Q: What surface does this binder cover? The target is ubiquitin-related modifier 1 from leotiomyceta: MAEATAEKETPLVSITVEFSGGLEMLFSDQRQHKLVIPAHDKDSKPVTIAYLIDYLCQHVMKDSRKELFVLDNHIRPGILVLINDADWELEGEESYEVQSGDNILFVSTLHGG

The starting design is a 73-residue minibinder: SEQGLRDFEIFREQLHRLRAFARRAGPSPEGIALIDAKRLELLEEMRRRGVLPDVVEEADWIFTRLIARHAAQ

Folding the sequences together gives this model.
């Protein structure tokens, strides 16, 4: 029953995104966001961290200062990205395919002053 | 801010050091005890280098999550 329903609907992934080090100010001062996003992008490719970063900017960010989070469509230097508590450098960075149950944490100390 | 960037750089440095140490110490109970002692050492070093208390607290939260995941291997 549930499987038949899923076959007729767009597949989804459920994740937790966290912000720390002041980045939460860009996202309603909320540290943790439970999100449900498409499993595949418009080209039917699995969604990645790159997709997620863009999604966050377009649909979750409530502050106009996008440049404190992304630069030239890449996460701003000085923001640490942890995928299930592992530095994303070890997981494939922007190309990591997001999985349901993932915890993605963005950390910065670059805001304010 | 300049302080924020400096604190971030120190924090990332300490995280990489803890992760590298954890790989060498291994996931055994003895290894976990060594990693936990290293965590305390690295946090104290951050304090001595002037890292703001809020950043040290954030780092400790992240270090604790890293140790827990390492222990679960």
């Amino acid at each position: 029953m549930a499987e038949a329903t899923a076959e007729k609907e767009t597949p989804l992934v459920s994740i937790t995104v966290e912000f720390s080090g002041g980045l939460e100010m860009l996202f309603s001062d909320q540290r943790q966001h439970k999100l449900v996003i498409p499993a595949h992008d418009k080209d039917s490719k699995p969604v990645t961290i790159a997709y997620l970063i863009d999604y966050l900017c377009q649909h979750v960010m409530k502050d106009s200062r996008k440049e404190l989070f992304v630069l030239d469509n890449h996460i701003r230097p000085g923001i640490l990205v942890l995928i299930n508590d592992a530095d994303w450098e070890l997981e494939g960075e922007e190309s990591y395919e997001v999985q349901s149950g993932d915890n993605i944490l963005f950390v910065s100390t670059l805001h304010g002053g | 801010s300049e302080q924020g960037l400096r604190d971030f750089e120190i924090f990332r440095e300490q995280l990489h050091r803890l992760r590298a140490f954890a790989r060498r110490a291994g996931p055994s109970p003895e290894g976990i005890a060594l990693i936990d002692a290293k965590r305390l050492e690295l946090l104290e070093e951050m304090r001595r280098r002037g890292v703001l208390p809020d950043v040290v607290e954030e780092a400790d939260w992240i270090f604790t999550r890293l140790i827990a995941r390492h222990a679960a291997q």

A: Its first and third helices cover hydrophobic strands on the target and a neighbouring acidic loop. All structures and outcomes here are computed by a structural model, so they are plausible predictions that no measurement has verified.

Q: What does p.His16Asn do? This binder histidine, in helix 1, hydrogen-bonds to target Asp87.

A: Predicted binding is essentially unchanged, so the start remains the working design, the one each variant builds on. Asn16 only grazes target Asp87 and Leu90, suggesting that the hydrogen bond adds little here.

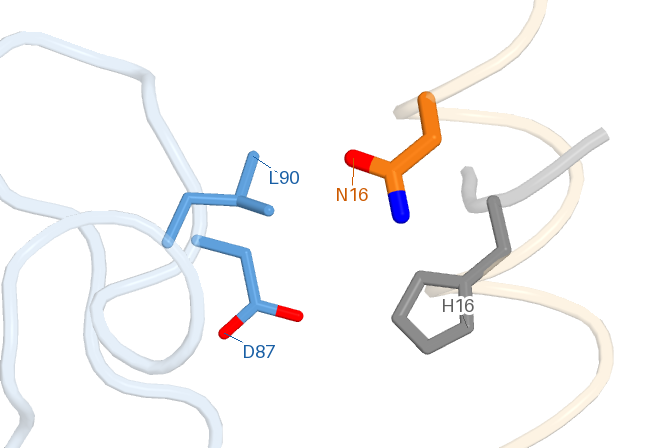
The p.His16Asn site, with the old side chain gray, the new one orange, and target Asp87 and Leu90 blue. Only one of the repeated predictions is pictured each time, with dashes for its possible hydrogen bonds; the text counts only contacts that most of the models share.

Q: In helix 3, Ile62 rests against target Leu82, Leu105 and Val107. How does p.Ile62Trp fare?

A: It is expected to hurt, and isoleucine stays. The variant has no reliable bound arrangement; perhaps the broad indole ring fits this hydrophobic patch poorly.

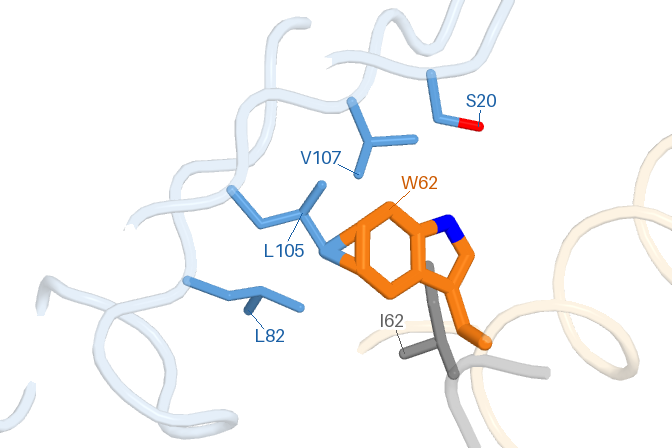
Mutation p.Ile62Trp beside target Leu82, Leu105 and Val107.

Q: What about p.Leu15Asn in helix 1, where leucine lightly brushes target Leu80 and Leu82?

A: It is predicted to boost binding greatly and joins the working design. Asn15 hydrogen-bonds to the backbone of target Asp85 and Asp87, so a small amide probably suits this loop. Binder His16 also gains packing against target Glu89 and Leu90, and binder Arg19 forms a salt bridge with target Glu91.

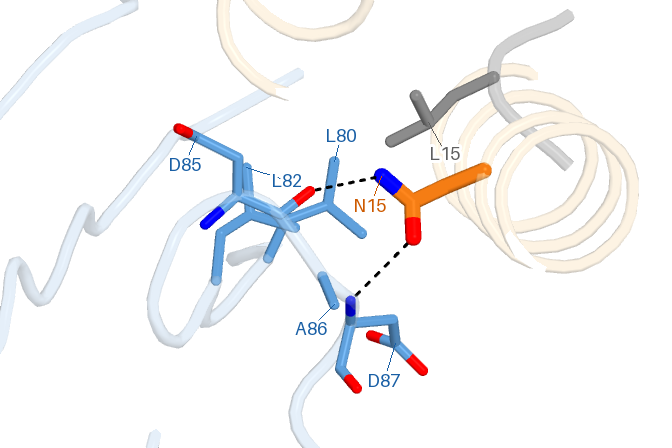
Mutation p.Leu15Asn with target Leu80, Leu82, Asp85 and Asp87.

Q: Suppose p.Arg12Asn, p.Asp54Arg and p.Val55Leu come together. Arg12 lies against target Leu80 and Asp87 and pairs with Glu89, Asp54 has no steady partner, and Val55 touches target Thr109.

A: This is a far poorer predicted binder and is set aside. Its placement is uncertain. Losing the arginine's salt bridge may contribute, but the mutations' effects cannot be separated.

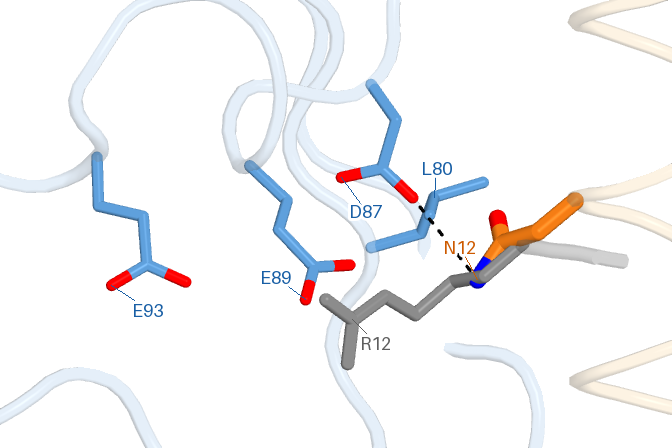
The p.Arg12Asn site near target Leu80, Asp87 and Glu89.

Q: And p.Phe8Tyr, p.Asp54Lys and p.Arg65Asn? Phe8 contacts target Gly78, Ile79, Leu80 and Thr109, and Asp54 is free. Arg65 forms salt bridges with target Glu18 and Asp85 and a hydrogen bond with Asn103.

A: The modelled interface deteriorates sharply, leaving no dependable structure, and none is kept. A hydroxyl in a hydrophobic contact, or the loss of charge pairing, could be responsible.

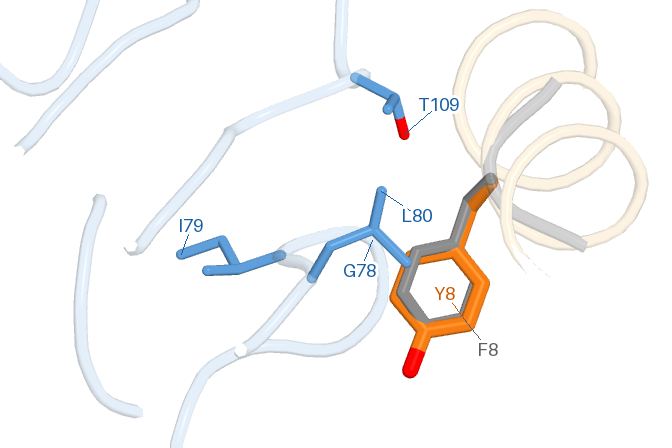
Mutation p.Phe8Tyr among target Gly78, Ile79, Leu80 and Thr109.

Q: What does p.Arg12Glu do alone, at that helix 1 position beside target Leu80, Asp87 and Glu89?

A: It is predicted to weaken binding severely, so arginine stays. The new contacts cannot be trusted, but reversing the charge likely turns attraction to the target's carboxylates into repulsion.

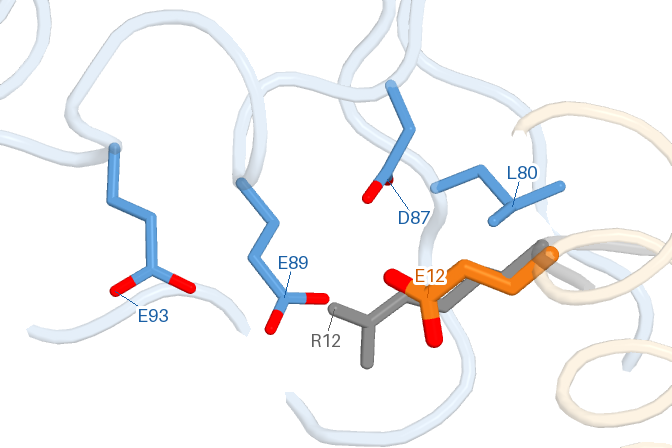
Mutation p.Arg12Glu laid onto the earlier design's pose, near target Leu80, Asp87 and Glu89.

Q: Asn15 bonds to the backbone of target Asp85 and Asp87. What happens with p.Asn15His?

A: Predicted binding diminishes, and asparagine is retained. His15 keeps the bond to target Asp85 and leans on Ala86, but loses the Asp87 bond. Binder Glu58 and Trp61 gain contacts, while binder His16 loses its packing and Arg19 its salt bridge. The ring probably matches the loop less well than the amide.

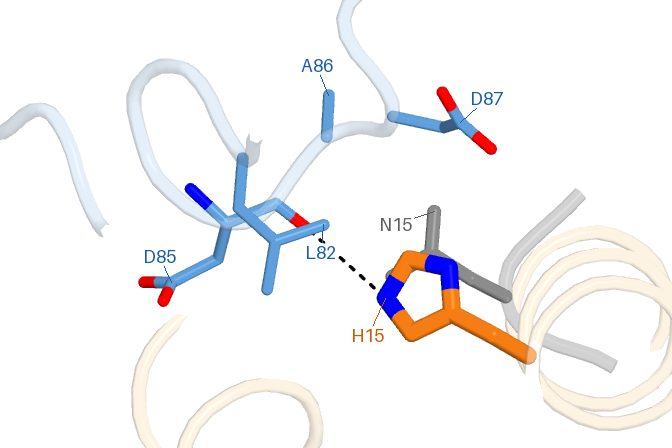
The p.Asn15His site with target Asp85, Ala86 and Asp87.

Q: Further along helix 1, Arg19 touches target Ala86 and Leu90 and pairs with Glu91. How does p.Arg19His compare?

A: It is a far better predicted binder and becomes the working design. His19 keeps the packing and trades the salt bridge for a hydrogen bond to the backbone of target Asp85, which may anchor the loop more precisely. Binder Phe8 exchanges target Gly78 for Val107 and Ser108, while binder Gly4 and Leu5 let go of target Thr109 and Leu110.

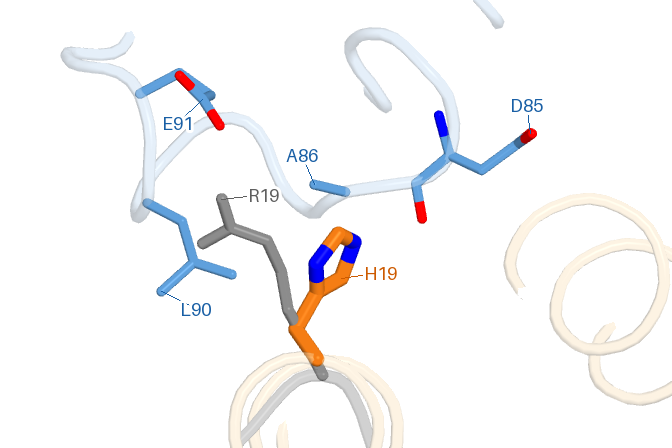
Mutation p.Arg19His beside target Asp85, Ala86, Leu90 and Glu91.

Q: What of p.Arg65Lys in helix 3? The arginine engages target Glu18, Asp85 and Asn103, though it sits near the like charge of target Arg31.

A: This is expected to hurt and is not adopted. Lys65 still pairs with target Asp85 but loses Glu18 and Asn103, and binder His19 slips off target Ala86. Arginine's branched tip probably spans partners that lysine cannot reach at once.

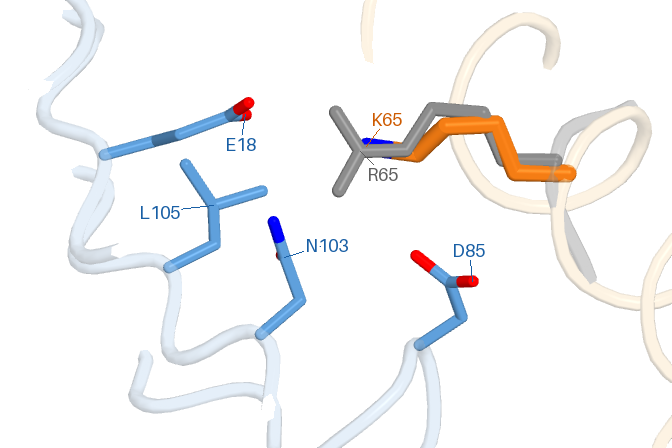
Mutation p.Arg65Lys facing target Glu18, Asp85 and Asn103.

Q: Consider p.Leu5Phe, p.Asn15Asp and p.Glu58Asp together. Leu5 skims target Gly78, Asn15 holds the loop backbone, and Glu58 hydrogen-bonds to target Ser20 and rests on Val107.

A: They are predicted to diminish binding greatly and are dropped. No credible complex emerges. Aspartate at position 15 lacks the amide's hydrogen-bond donor and brings negative charge to an acidic loop, a plausible cause that this variant does not isolate.

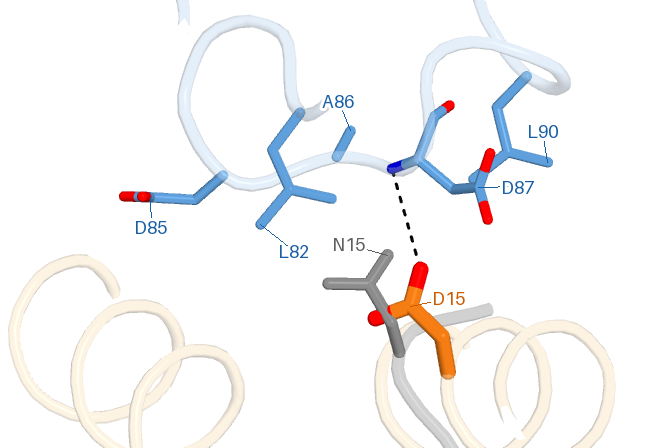
The p.Asn15Asp site near target Asp85, Ala86 and Asp87.

Q: What if p.Glu58Gln alone alters that helix 3 contact with target Ser20 and Val107?

A: The modelled interface deteriorates, so glutamate stays. Gln58 makes only glancing contacts. Binder Gly4, Leu5 and Phe8 regain earlier partners, but Phe8 leaves target Val107 and Ser108. The carboxylate may help seat helix 3.

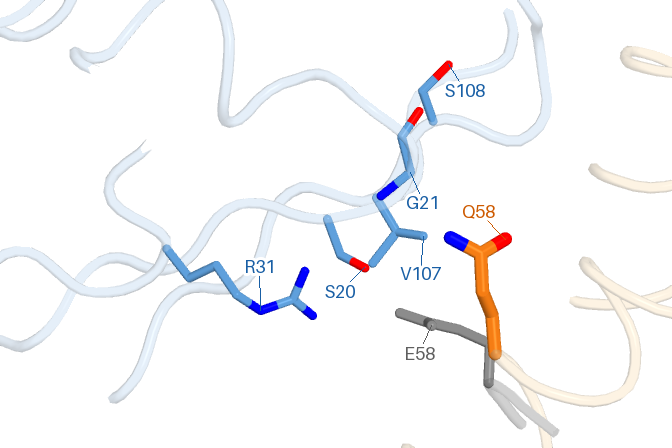
Mutation p.Glu58Gln with target Ser20, Arg31 and Val107.

Q: How about p.Phe8Ile, p.Arg12Glu and p.Ile62Tyr? Phe8 covers target Leu80 and Val107 through Thr109, Arg12 pairs with target Asp87 and Glu89, and Ile62 meets target Leu82, Asp85 and Leu105.

A: The result is a much poorer predicted binder, with no reliable placement, and it is discarded. The charge reversal could suffice, given its earlier effect alone, though the others may contribute.

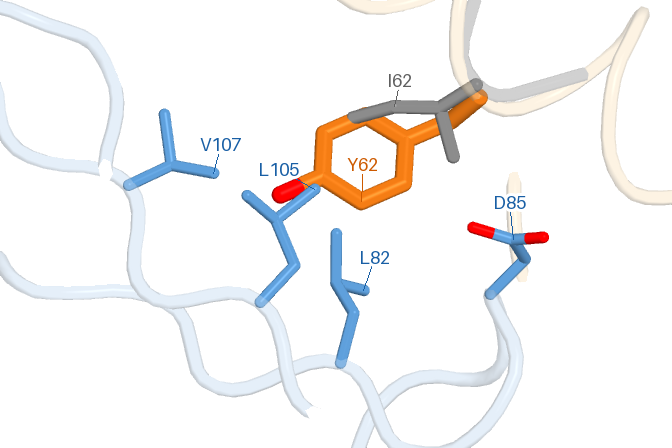
Mutation p.Ile62Tyr laid onto the earlier design's pose, near target Leu82, Asp85 and Leu105.

Q: Arg69, in helix 3, hydrogen-bonds to the backbone of target Asn84 and pairs with Asp85. What does p.Arg69Pro do?

A: Predicted binding weakens drastically, and Arg69 remains. The bound geometry is uncertain, but proline cannot supply those interactions and may also distort the helix.

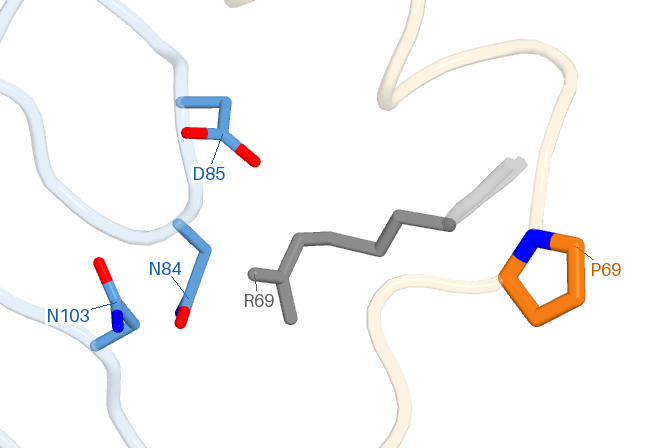
Mutation p.Arg69Pro superimposed on the earlier design's pose, by target Asn84 and Asp85.

Q: And p.Ile62Tyr by itself, where isoleucine meets target Leu82, Asp85 and Leu105?

A: It is expected to hurt badly and is left out. Tyr62 keeps target Leu82 and Leu105 but loses Asp85. Binder Phe8 parts from target Val107 and Ser108, and binder Arg12 loses packing against target Asp87. As with tryptophan, a large aromatic ring seems to disturb the fit.

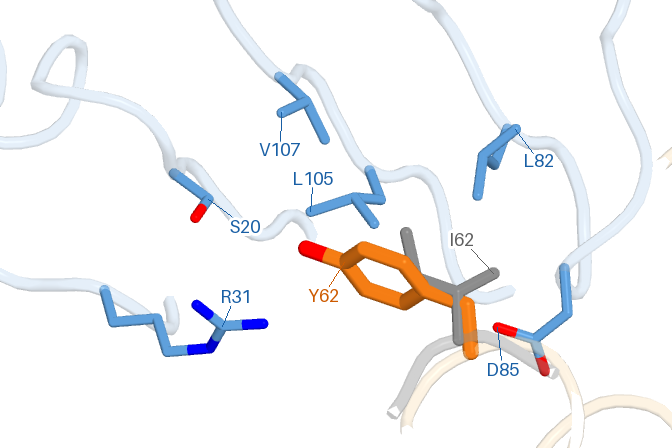
The p.Ile62Tyr site among target Leu82, Asp85, Leu105 and Val107.

Q: What follows from p.Leu5Val, p.Arg12Pro and p.Leu66Pro? Leu5 and Leu66 just brush target Gly78 and Asp85, respectively, while Arg12 engages target Leu80, Asp87 and Glu89.

A: The modelled interface deteriorates severely, and none carries forward. There is no trustworthy structure to inspect, but prolines in both contacting helices, along with the lost arginine, are likely causes.

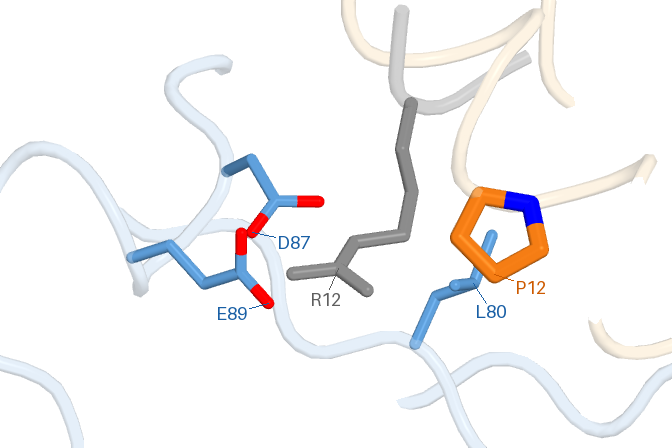
Mutation p.Arg12Pro beside target Leu80, Asp87 and Glu89.

Q: At that same helix 3 leucine, marginally in contact with target Asp85, what does p.Leu66Ala do?

A: It is predicted to strengthen binding and enters the working design. Ala66 has the same faint contact, so the contacts do not explain the gain.

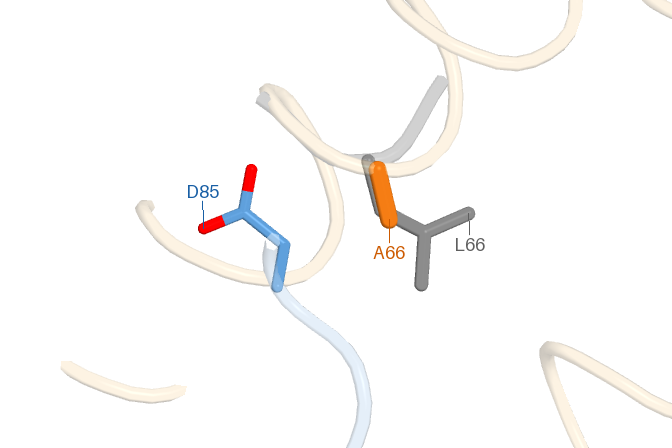
Mutation p.Leu66Ala near target Asp85.

Q: How do p.Phe8Met, p.Phe11Leu and p.Trp61Glu fare together? In helix 1, Phe8 touches target Gly78, Leu80 and Val107 through Thr109, and Phe11 touches target Leu80 and Leu82. Trp61, in helix 3, has no consistent partner.

A: The modelled interface improves, and all are kept. Met8 lies against target Leu80, Val107 and Ser108, and Leu11 against target Leu80. Glu61 forms a salt bridge with target Arg31, despite sitting near target Glu18. Binder Glu58 also pairs with that arginine, giving up its bond to target Ser20. Charge pairing may help, but no single mutation can take the credit.

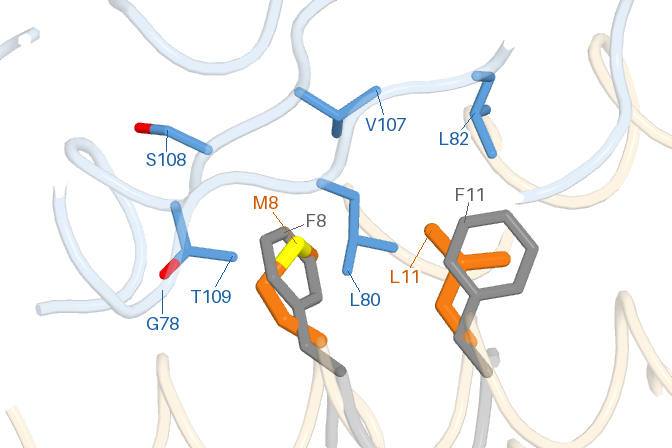
Mutations p.Phe8Met and p.Phe11Leu with target Leu80, Leu82, Val107 and Ser108.

Q: Which design is best overall?

A: The one combining p.Phe8Met, p.Phe11Leu, p.Leu15Asn, p.Arg19His, p.Trp61Glu and p.Leu66Ala. It is a far better predicted binder than the start, with a confidently modelled interface. Its sequence is: SEQGLRDMEILREQNHRLHAFARRAGPSPEGIALIDAKRLELLEEMRRRGVLPDVVEEADEIFTRAIARHAAQ

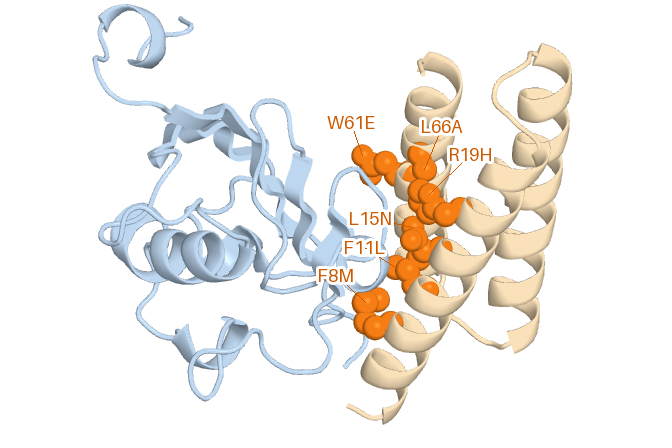
The final complex, with the target pale blue, the binder pale orange and side chains that differ from the start as orange spheres.

Q: What does this target want from a binder?

A: The predictions favor hydrogen bonds to the backbone of its acidic loop, from asparagine at binder position 15 and histidine at 19. Around these, they favor arginines at 12, 65 and 69 to pair with the target's carboxylates; even lysine falls short at 65.

Over the hydrophobic strands, they favor compact isoleucine at binder position 62. Methionine at 8 and leucine at 11 cover target Leu80, and glutamates at binder positions 58 and 61 face target Arg31, although the choices at 8, 11 and 61 are supported only as a group. Alanine is preferred to leucine at 66, for no evident reason.

They disfavor large aromatics at 62, negative charge facing the acidic loop, histidine at 15, glutamine at 58, and proline within the contacting helices.